A nanobody against a MaoC family dehydratase

The binder covers a surface of a MaoC family dehydratase from the Terrabacteria group where the N-terminal loop, part of a helix and strands near the C-terminus come together. Hydrophobic side chains lie there beside exposed backbone groups. All structures here are predicted, and every effect on binding is judged from those models rather than measured.

Target sequence: MGFELPGVKKQMVIQLMGSSAWGRTNPIHWDYETSVASGLPAPIATGQMSTAYLGEMLVQSFGEAVFKGSKMQCKYISPIFAGDTVTAKGVVRETTPVGGHIRFKVEMWVENQDGKLVTVGSAEITV

Starting nanobody: DVQLQASGGGSVQAGGSLRLSCVASQNIFRKSITGWYRQVPGSQRERVALIADDVVSYAGSVEGRFTISRDNAKNSIYLQMNNLKPEDSAVYYCRAFDYNNYWGQGTQVTVSS

Co-folded model of the target and the binder:
Amino acid sequence: MGFELPGVKKQMVIQLMGSSAWGRTNPIHWDYETSVASGLPAPIATGQMSTAYLGEMLVQSFGEAVFKGSKMQCKYISPIFAGDTVTAKGVVRETTPVGGHIRFKVEMWVENQDGKLVTVGSAEITV
Amino acid sequence: DVQLQASGGGSVQAGGSLRLSCVASQNIFRKSITGWYRQVPGSQRERVALIADDVVSYAGSVEGRFTISRDNAKNSIYLQMNNLKPEDSAVYYCRAFDYNNYWGQGTQVTVSS
């Protein structure tokens, strides 16, 4: 059964993209000139930002159970650029009884404003 | 646009029972993850009981005392609460989510010693 989760939508602005420790030390995350010289059309978000939005989506649905032994896997398949609008989405693909709890298996991804997949992943959460 | 209406709260003595009801304005409980949460002031909402498909889950503190049920014909879910304890006092919220996240307005349960 496929239960769709409420999504998380974010507008990517340069100020947010350079805010992590990794983003501030690598100018491809905040400097247009450096990014273009590296063959990119604009600064790109760190992978941590994409994973954080997926985590936010999971917490909105499953609460603190996400932090109690859940598993997440993500693959970054396309860059996220300054000016993009991204949406984290997920579908519960499996529900399994586990000793009075429900183990949810979630297929999840991040799309940009054009519907292009930029991050794909999966999670297991026991609630 | 879906509306959830929770009811059935009240005051009872420890050891007593209450039955909570949550009515949806549309038929959504069959095709969503649904259940009950509770919140004490100053704390986060915590899961009490969930239904997904035919699988149910309870918080350990209520297992064996509370029973969640669903009546799709009446667009309703219920929480039967037996052997209530003062620790069960909280505002109880029903919830349904699929593509969207819907919360009821809450109903107060107060259990006195």

Numbering runs sequentially along each chain, not by an antibody scheme. At the start, the binder's CDR1 meets the target's F3 and F104, CDR2 reaches the strands, and CDR3 follows the N-terminal loop and touches the helix. Every swap is in the binder, and each trial builds on the current lead, initially the starting nanobody.

Introducing K31S+L50R lowers predicted affinity, and the model cannot place the binder reliably. K31 in CDR1 only grazes the target's F3, while L50 in CDR2 rests against the target's V127. A charged arginine plausibly suits that nonpolar contact poorly, though the swaps are not separated.

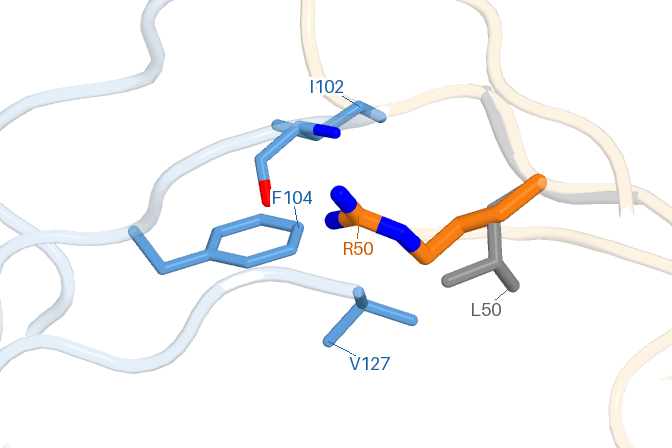
L50R laid onto the earlier pose, with the old side chain gray, the new one orange and the target's I102, F104 and V127 blue. In every panel, a dashed line is a polar contact in that particular model; the discussion ignores those that don't recur across predictions.

With R30G+D98N, the binder is predicted to bind more avidly, and this becomes the current lead. Position 30 in CDR1 makes no lasting contact either way. In CDR3, D98 shares a backbone hydrogen bond with the target's L5, whereas N98 leans on the target's F3 and bonds to its E4 backbone. A neutral amide may sit better beside that glutamate, but either swap could be responsible.

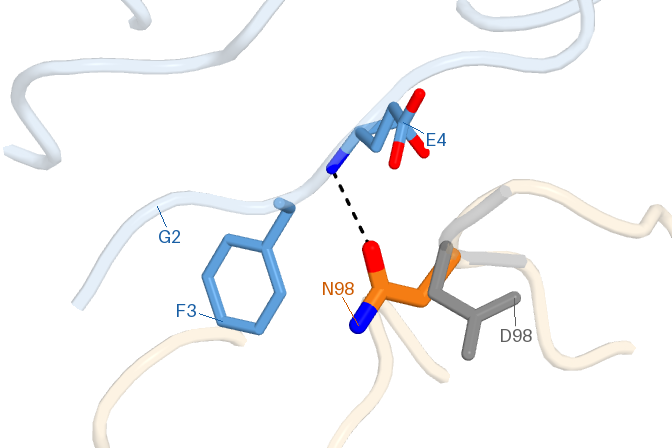
D98N beside the target's G2, F3 and E4.

The predicted effect of N101D is a reduction in binding. This CDR3 residue loses its faint touch on the target's P6 and the pose shifts: binder I33 moves from the target's F3 to V127, and framework R47 from the target's V127 to H101. The added charge may be unwelcome, though so faint a contact explains little.

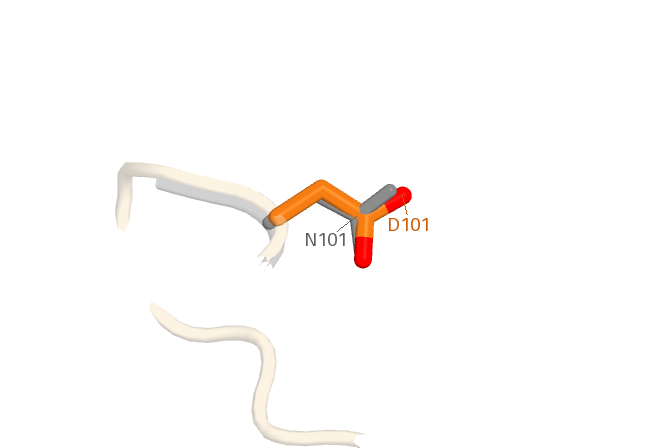
N101D with the old binder laid onto the new pose and no target residue close enough to draw.

Modelled binding by the N98W variant trails that of the current lead. Tryptophan reaches the target's P6 but gives up asparagine's contacts with F3 and the E4 backbone. The pose shifts much as before, suggesting that the large ring does not fit the existing arrangement.

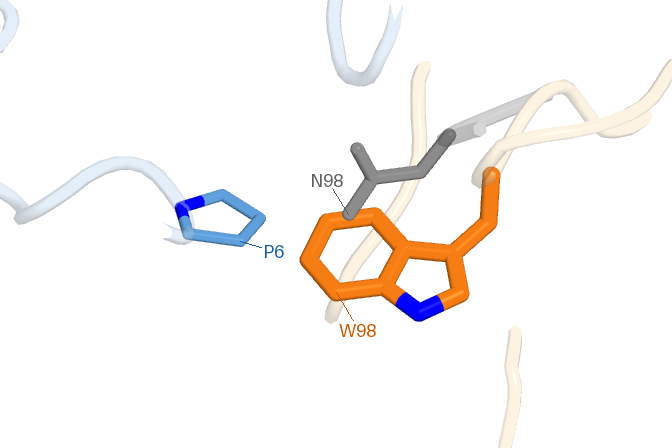
N98W near the target's P6, with the old binder laid onto the new pose.

Introducing S32A+F97Y sharply lowers predicted affinity, leaving no dependable pose. S32 in CDR1 merely brushes the target's F3, but F97 in CDR3 nestles against the target's L5, P6 and S61. There may be no room for tyrosine's hydroxyl, although S32A could also contribute.

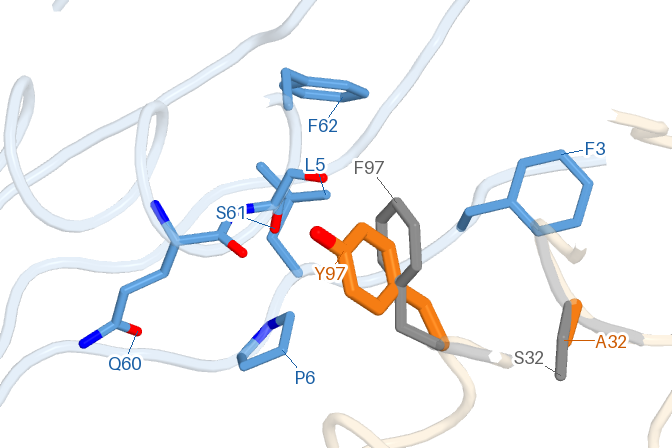
F97Y and S32A laid onto the earlier pose, with the target's F3, L5, P6, Q60, S61 and F62.

With L50F+S57G, the binder is expected to bind far less avidly, and its placement becomes uncertain. In CDR2, L50 touches the target's V127, while S57 lies against the target's H101 and I102 and hydrogen-bonds to the V127 backbone. Phenylalanine may crowd the site, and glycine removes a hydroxyl, so either could do the damage.

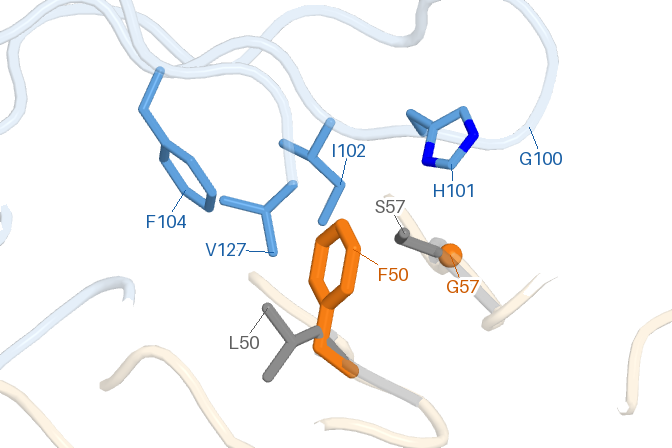
L50F and S57G laid onto the earlier pose, with the target's G100, H101, I102, F104 and V127.

The computed effect of A52L is a large reduction in binding, with no trustworthy pose. This CDR2 alanine sits against the target's F3 and F104. The space by those rings probably accepts a methyl group but not a leucine.

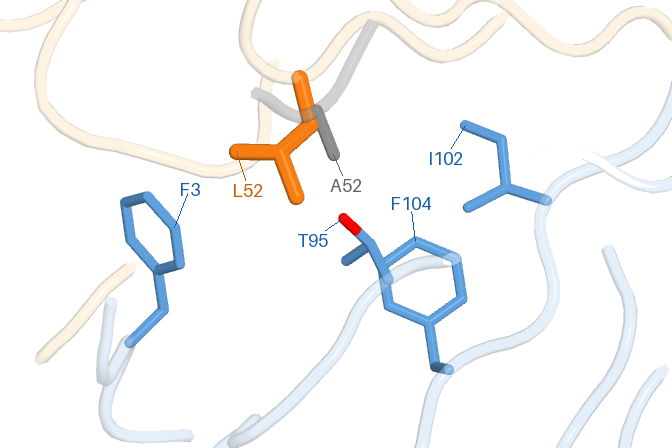
A52L among the target's F3, T95, I102 and F104.

Predicted binding by the K31Q+R95N variant falls behind the current lead. R95 in CDR3 hydrogen-bonds to the backbone of the target's Q60 and S61, which the shorter asparagine presumably cannot reach. Neither new residue holds a contact, and the pose shifts. Losing those bonds is a likely cause, but K31Q may share the blame.

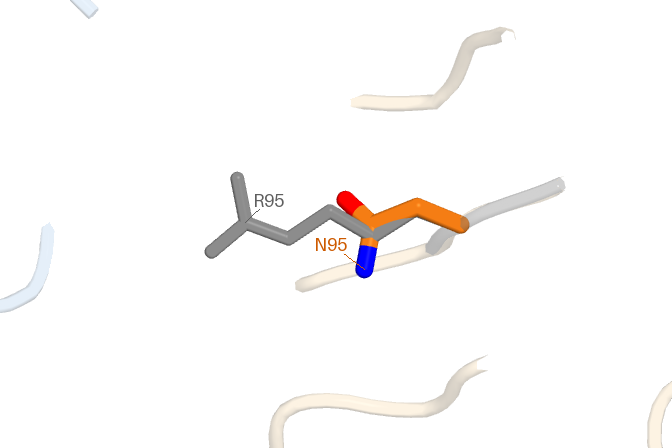
R95N with the old binder laid onto the new pose and no target residue close enough to draw.

Introducing D53L+Y99S lowers predicted affinity and leaves the pose unresolved. D53 in CDR2 touches the target's F3 and hydrogen-bonds to its T95, a bond leucine's side chain cannot make. Y99 in CDR3 lies against the target's E4 and pairs with it backbone to backbone. Which change matters more is unclear.

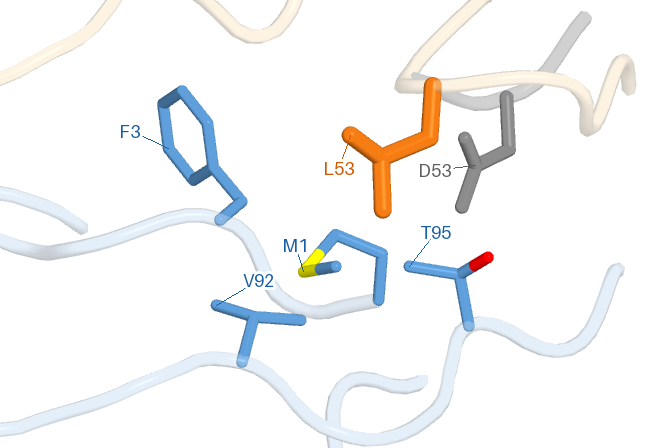
D53L near the target's M1, F3, V92 and T95.

With A52L+Y99Q, modelled binding is far less avid, again without a settled pose. Leucine alone is already predicted to be costly beside the target's F3 and F104, so this says little about glutamine next to the target's E4.

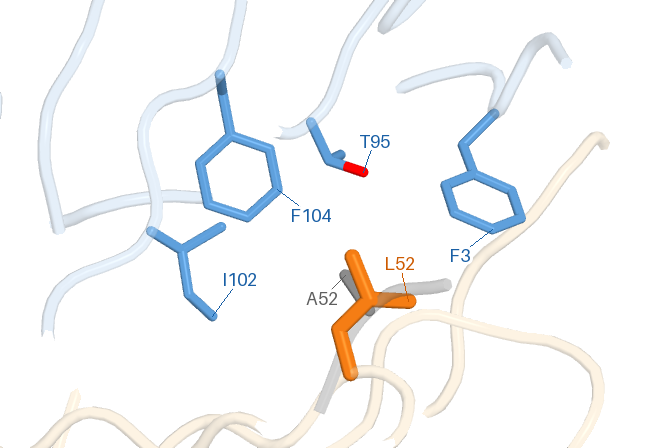
A52L beside the target's F3, T95, I102 and F104.

The predicted effect of N98I+Y99F is weaker binding, and no reliable pose emerges. Both original CDR3 residues hydrogen-bond to the target's E4 backbone. The replacements strip the polar groups from both side chains, which may suit this charged stretch poorly.

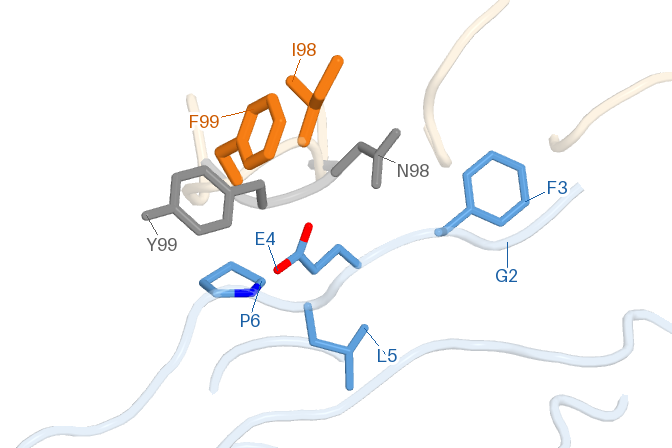
Y99F and N98I laid onto the earlier pose, with the target's G2, F3, E4, L5 and P6.

Computed binding by the K31E variant trails the current lead. Lysine and glutamate both only skim the target's F3, so contacts do not explain the loss. The charge reversal may act at longer range.

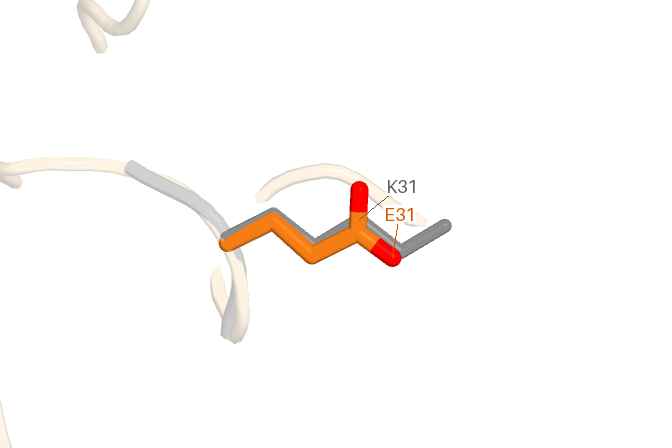
K31E, with no target residue close enough to draw.

Introducing Y99T raises predicted affinity, and the variant becomes the current lead. Threonine keeps the backbone pairing with the target's E4 and trades the ring's contact for another hydrogen bond to that residue. A small hydroxyl side chain seems to suit the glutamate, even though binder N98 loses its contacts with the target's F3 and E4.

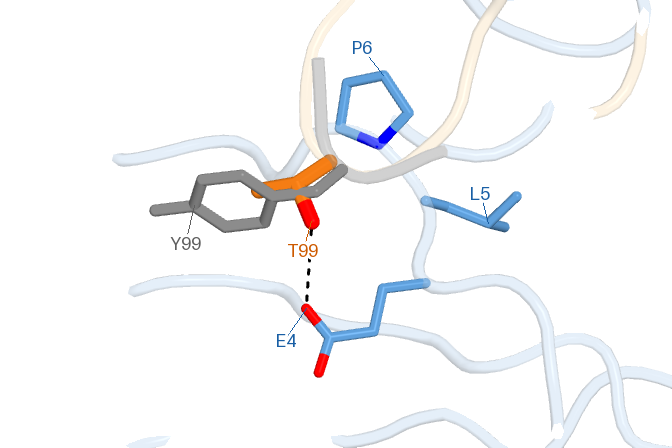
Y99T beside the target's E4, L5 and P6.

With K31D, the binder is expected to bind less avidly. The faint contact with the target's F3 is unchanged. Both acids now lose to lysine here, which suggests an electrostatic preference.

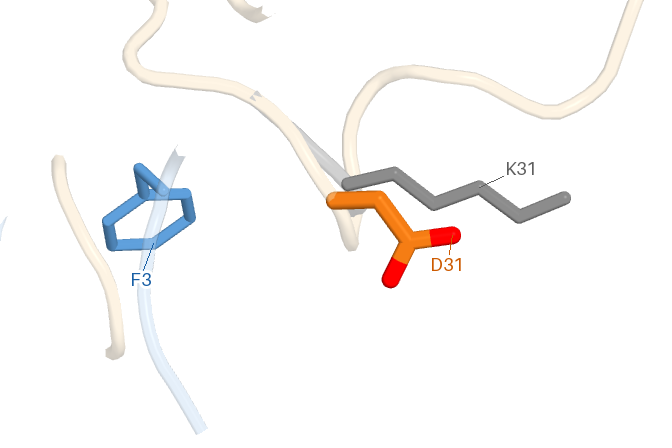
K31D near the target's F3.

The predicted effect of V55L is an improvement, and it joins the current lead. Valine in CDR2 touches the target's P97 and I102, and the longer leucine also covers T95 and T96, probably burying more surface. Binder L50 gains contact with the target's F104, and binder S57 a hydrogen bond to the target's H101.

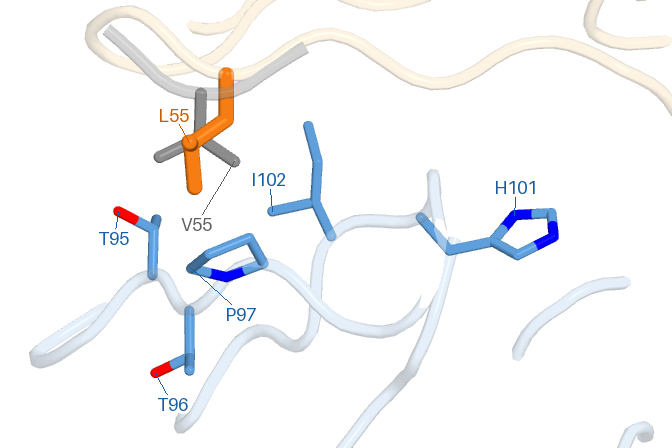
V55L against the target's T95, T96, P97, H101 and I102.

Modelled binding by the L55T+T99Y variant falls far short of the current lead. Threonine at 55 retains only the target's P97 and I102, tyrosine forfeits the extra bond to the target's E4, and binder S57 loses its bond to the target's H101. Both swaps undo features of earlier gains, so both probably contribute.

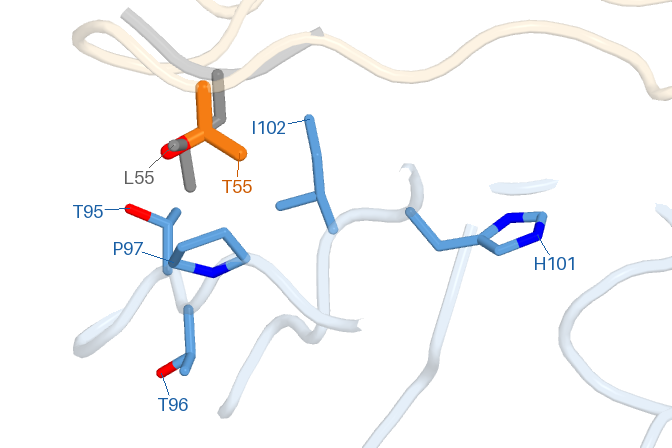
L55T against the target's T95, T96, P97, H101 and I102.

Introducing T34S+D53G raises predicted affinity, giving a new current lead. Position 34 in CDR1 has no steady contact before or after. Glycine drops the bond to the target's T95 and scarcely meets its F3, while binder A52 gains contact with that ring. Binder T99 still touches the target's E4 but loses its hydrogen bonds. CDR2 may settle closer, though the contacts neither explain the gain well nor assign it to one swap.

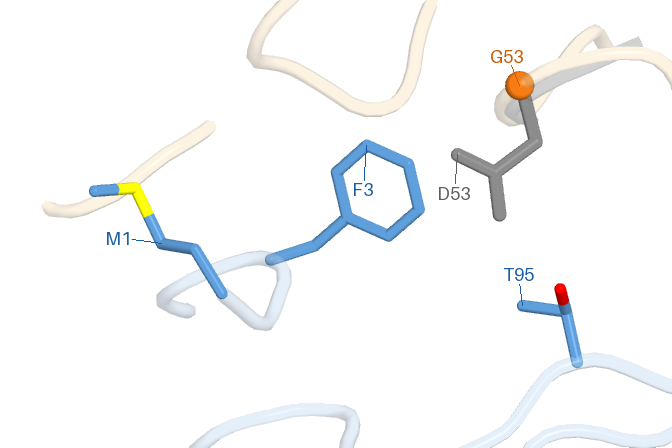
D53G near the target's M1, F3 and T95.

With S57F, predicted binding is far less avid, and the binder finds no convincing position. Serine fits against the target's H101 and I102, hydrogen-bonding to H101 and the V127 backbone. Phenylalanine lacks the hydroxyl and is probably too large.

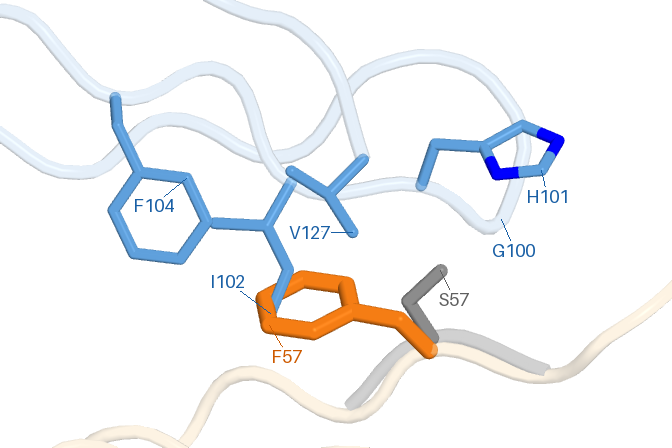
S57F laid onto the earlier pose, with the target's G100, H101, I102, F104 and V127.

The computed effect of I33P+F97I is a large reduction in binding, with the pose in doubt. I33 in CDR1 contacts the target's F3, F62 and F104, and F97 in CDR3 covers the target's L5, P6, S61 and F62. Proline may distort its loop and isoleucine lacks the ring's breadth, but their effects cannot be separated.

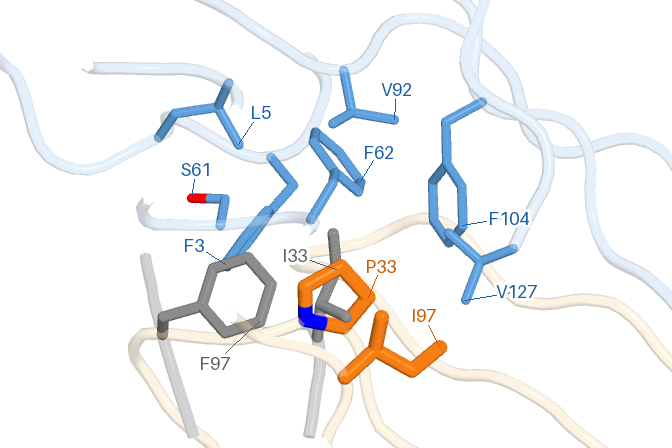
I33P and F97I among the target's F3, L5, S61, F62, V92, F104 and V127.

The best design overall carries R30G+T34S+D53G+V55L+D98N+Y99T. It is predicted to bind far better than the start, and its interface is modelled with confidence.

Final nanobody: DVQLQASGGGSVQAGGSLRLSCVASQNIFGKSISGWYRQVPGSQRERVALIAGDLVSYAGSVEGRFTISRDNAKNSIYLQMNNLKPEDSAVYYCRAFNTNNYWGQGTQVTVSS

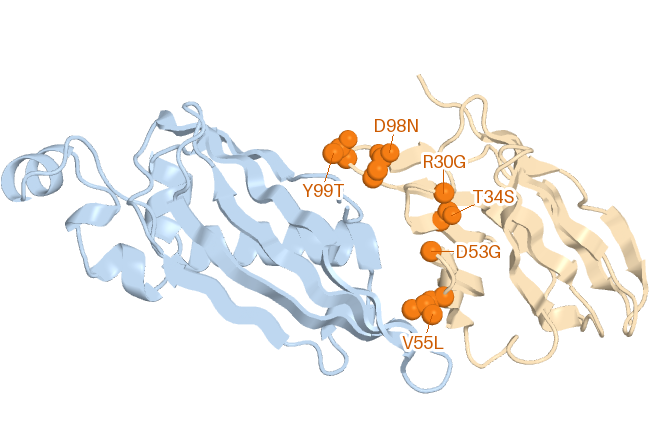
The final complex, with the target pale blue, the binder pale orange and side chains that differ from the start as orange spheres.

The predictions favor a closely fitted hydrophobic center. Binder I33, L50, A52 and F97 together cover the target's F3, L5, P6, F62, F104 and V127, and leucine at 55 spans the target's T95 to P97 and I102. Around that center they favor a small hydroxyl side chain at 57, threonine at 99 beside the target's E4, asparagine over tryptophan at 98, and a long hydrogen-bond donor at 95 for the backbone of the target's Q60 and S61. Framework R47 also bonds to the target's backbone, at F62. The case for keeping binder I33, L50, R95 and F97 rests on contacts and paired swaps only. Single swaps give clearer predictions of what to avoid in the binder: bulk at 52, 57 and 98, and acidic side chains at 31 and 101.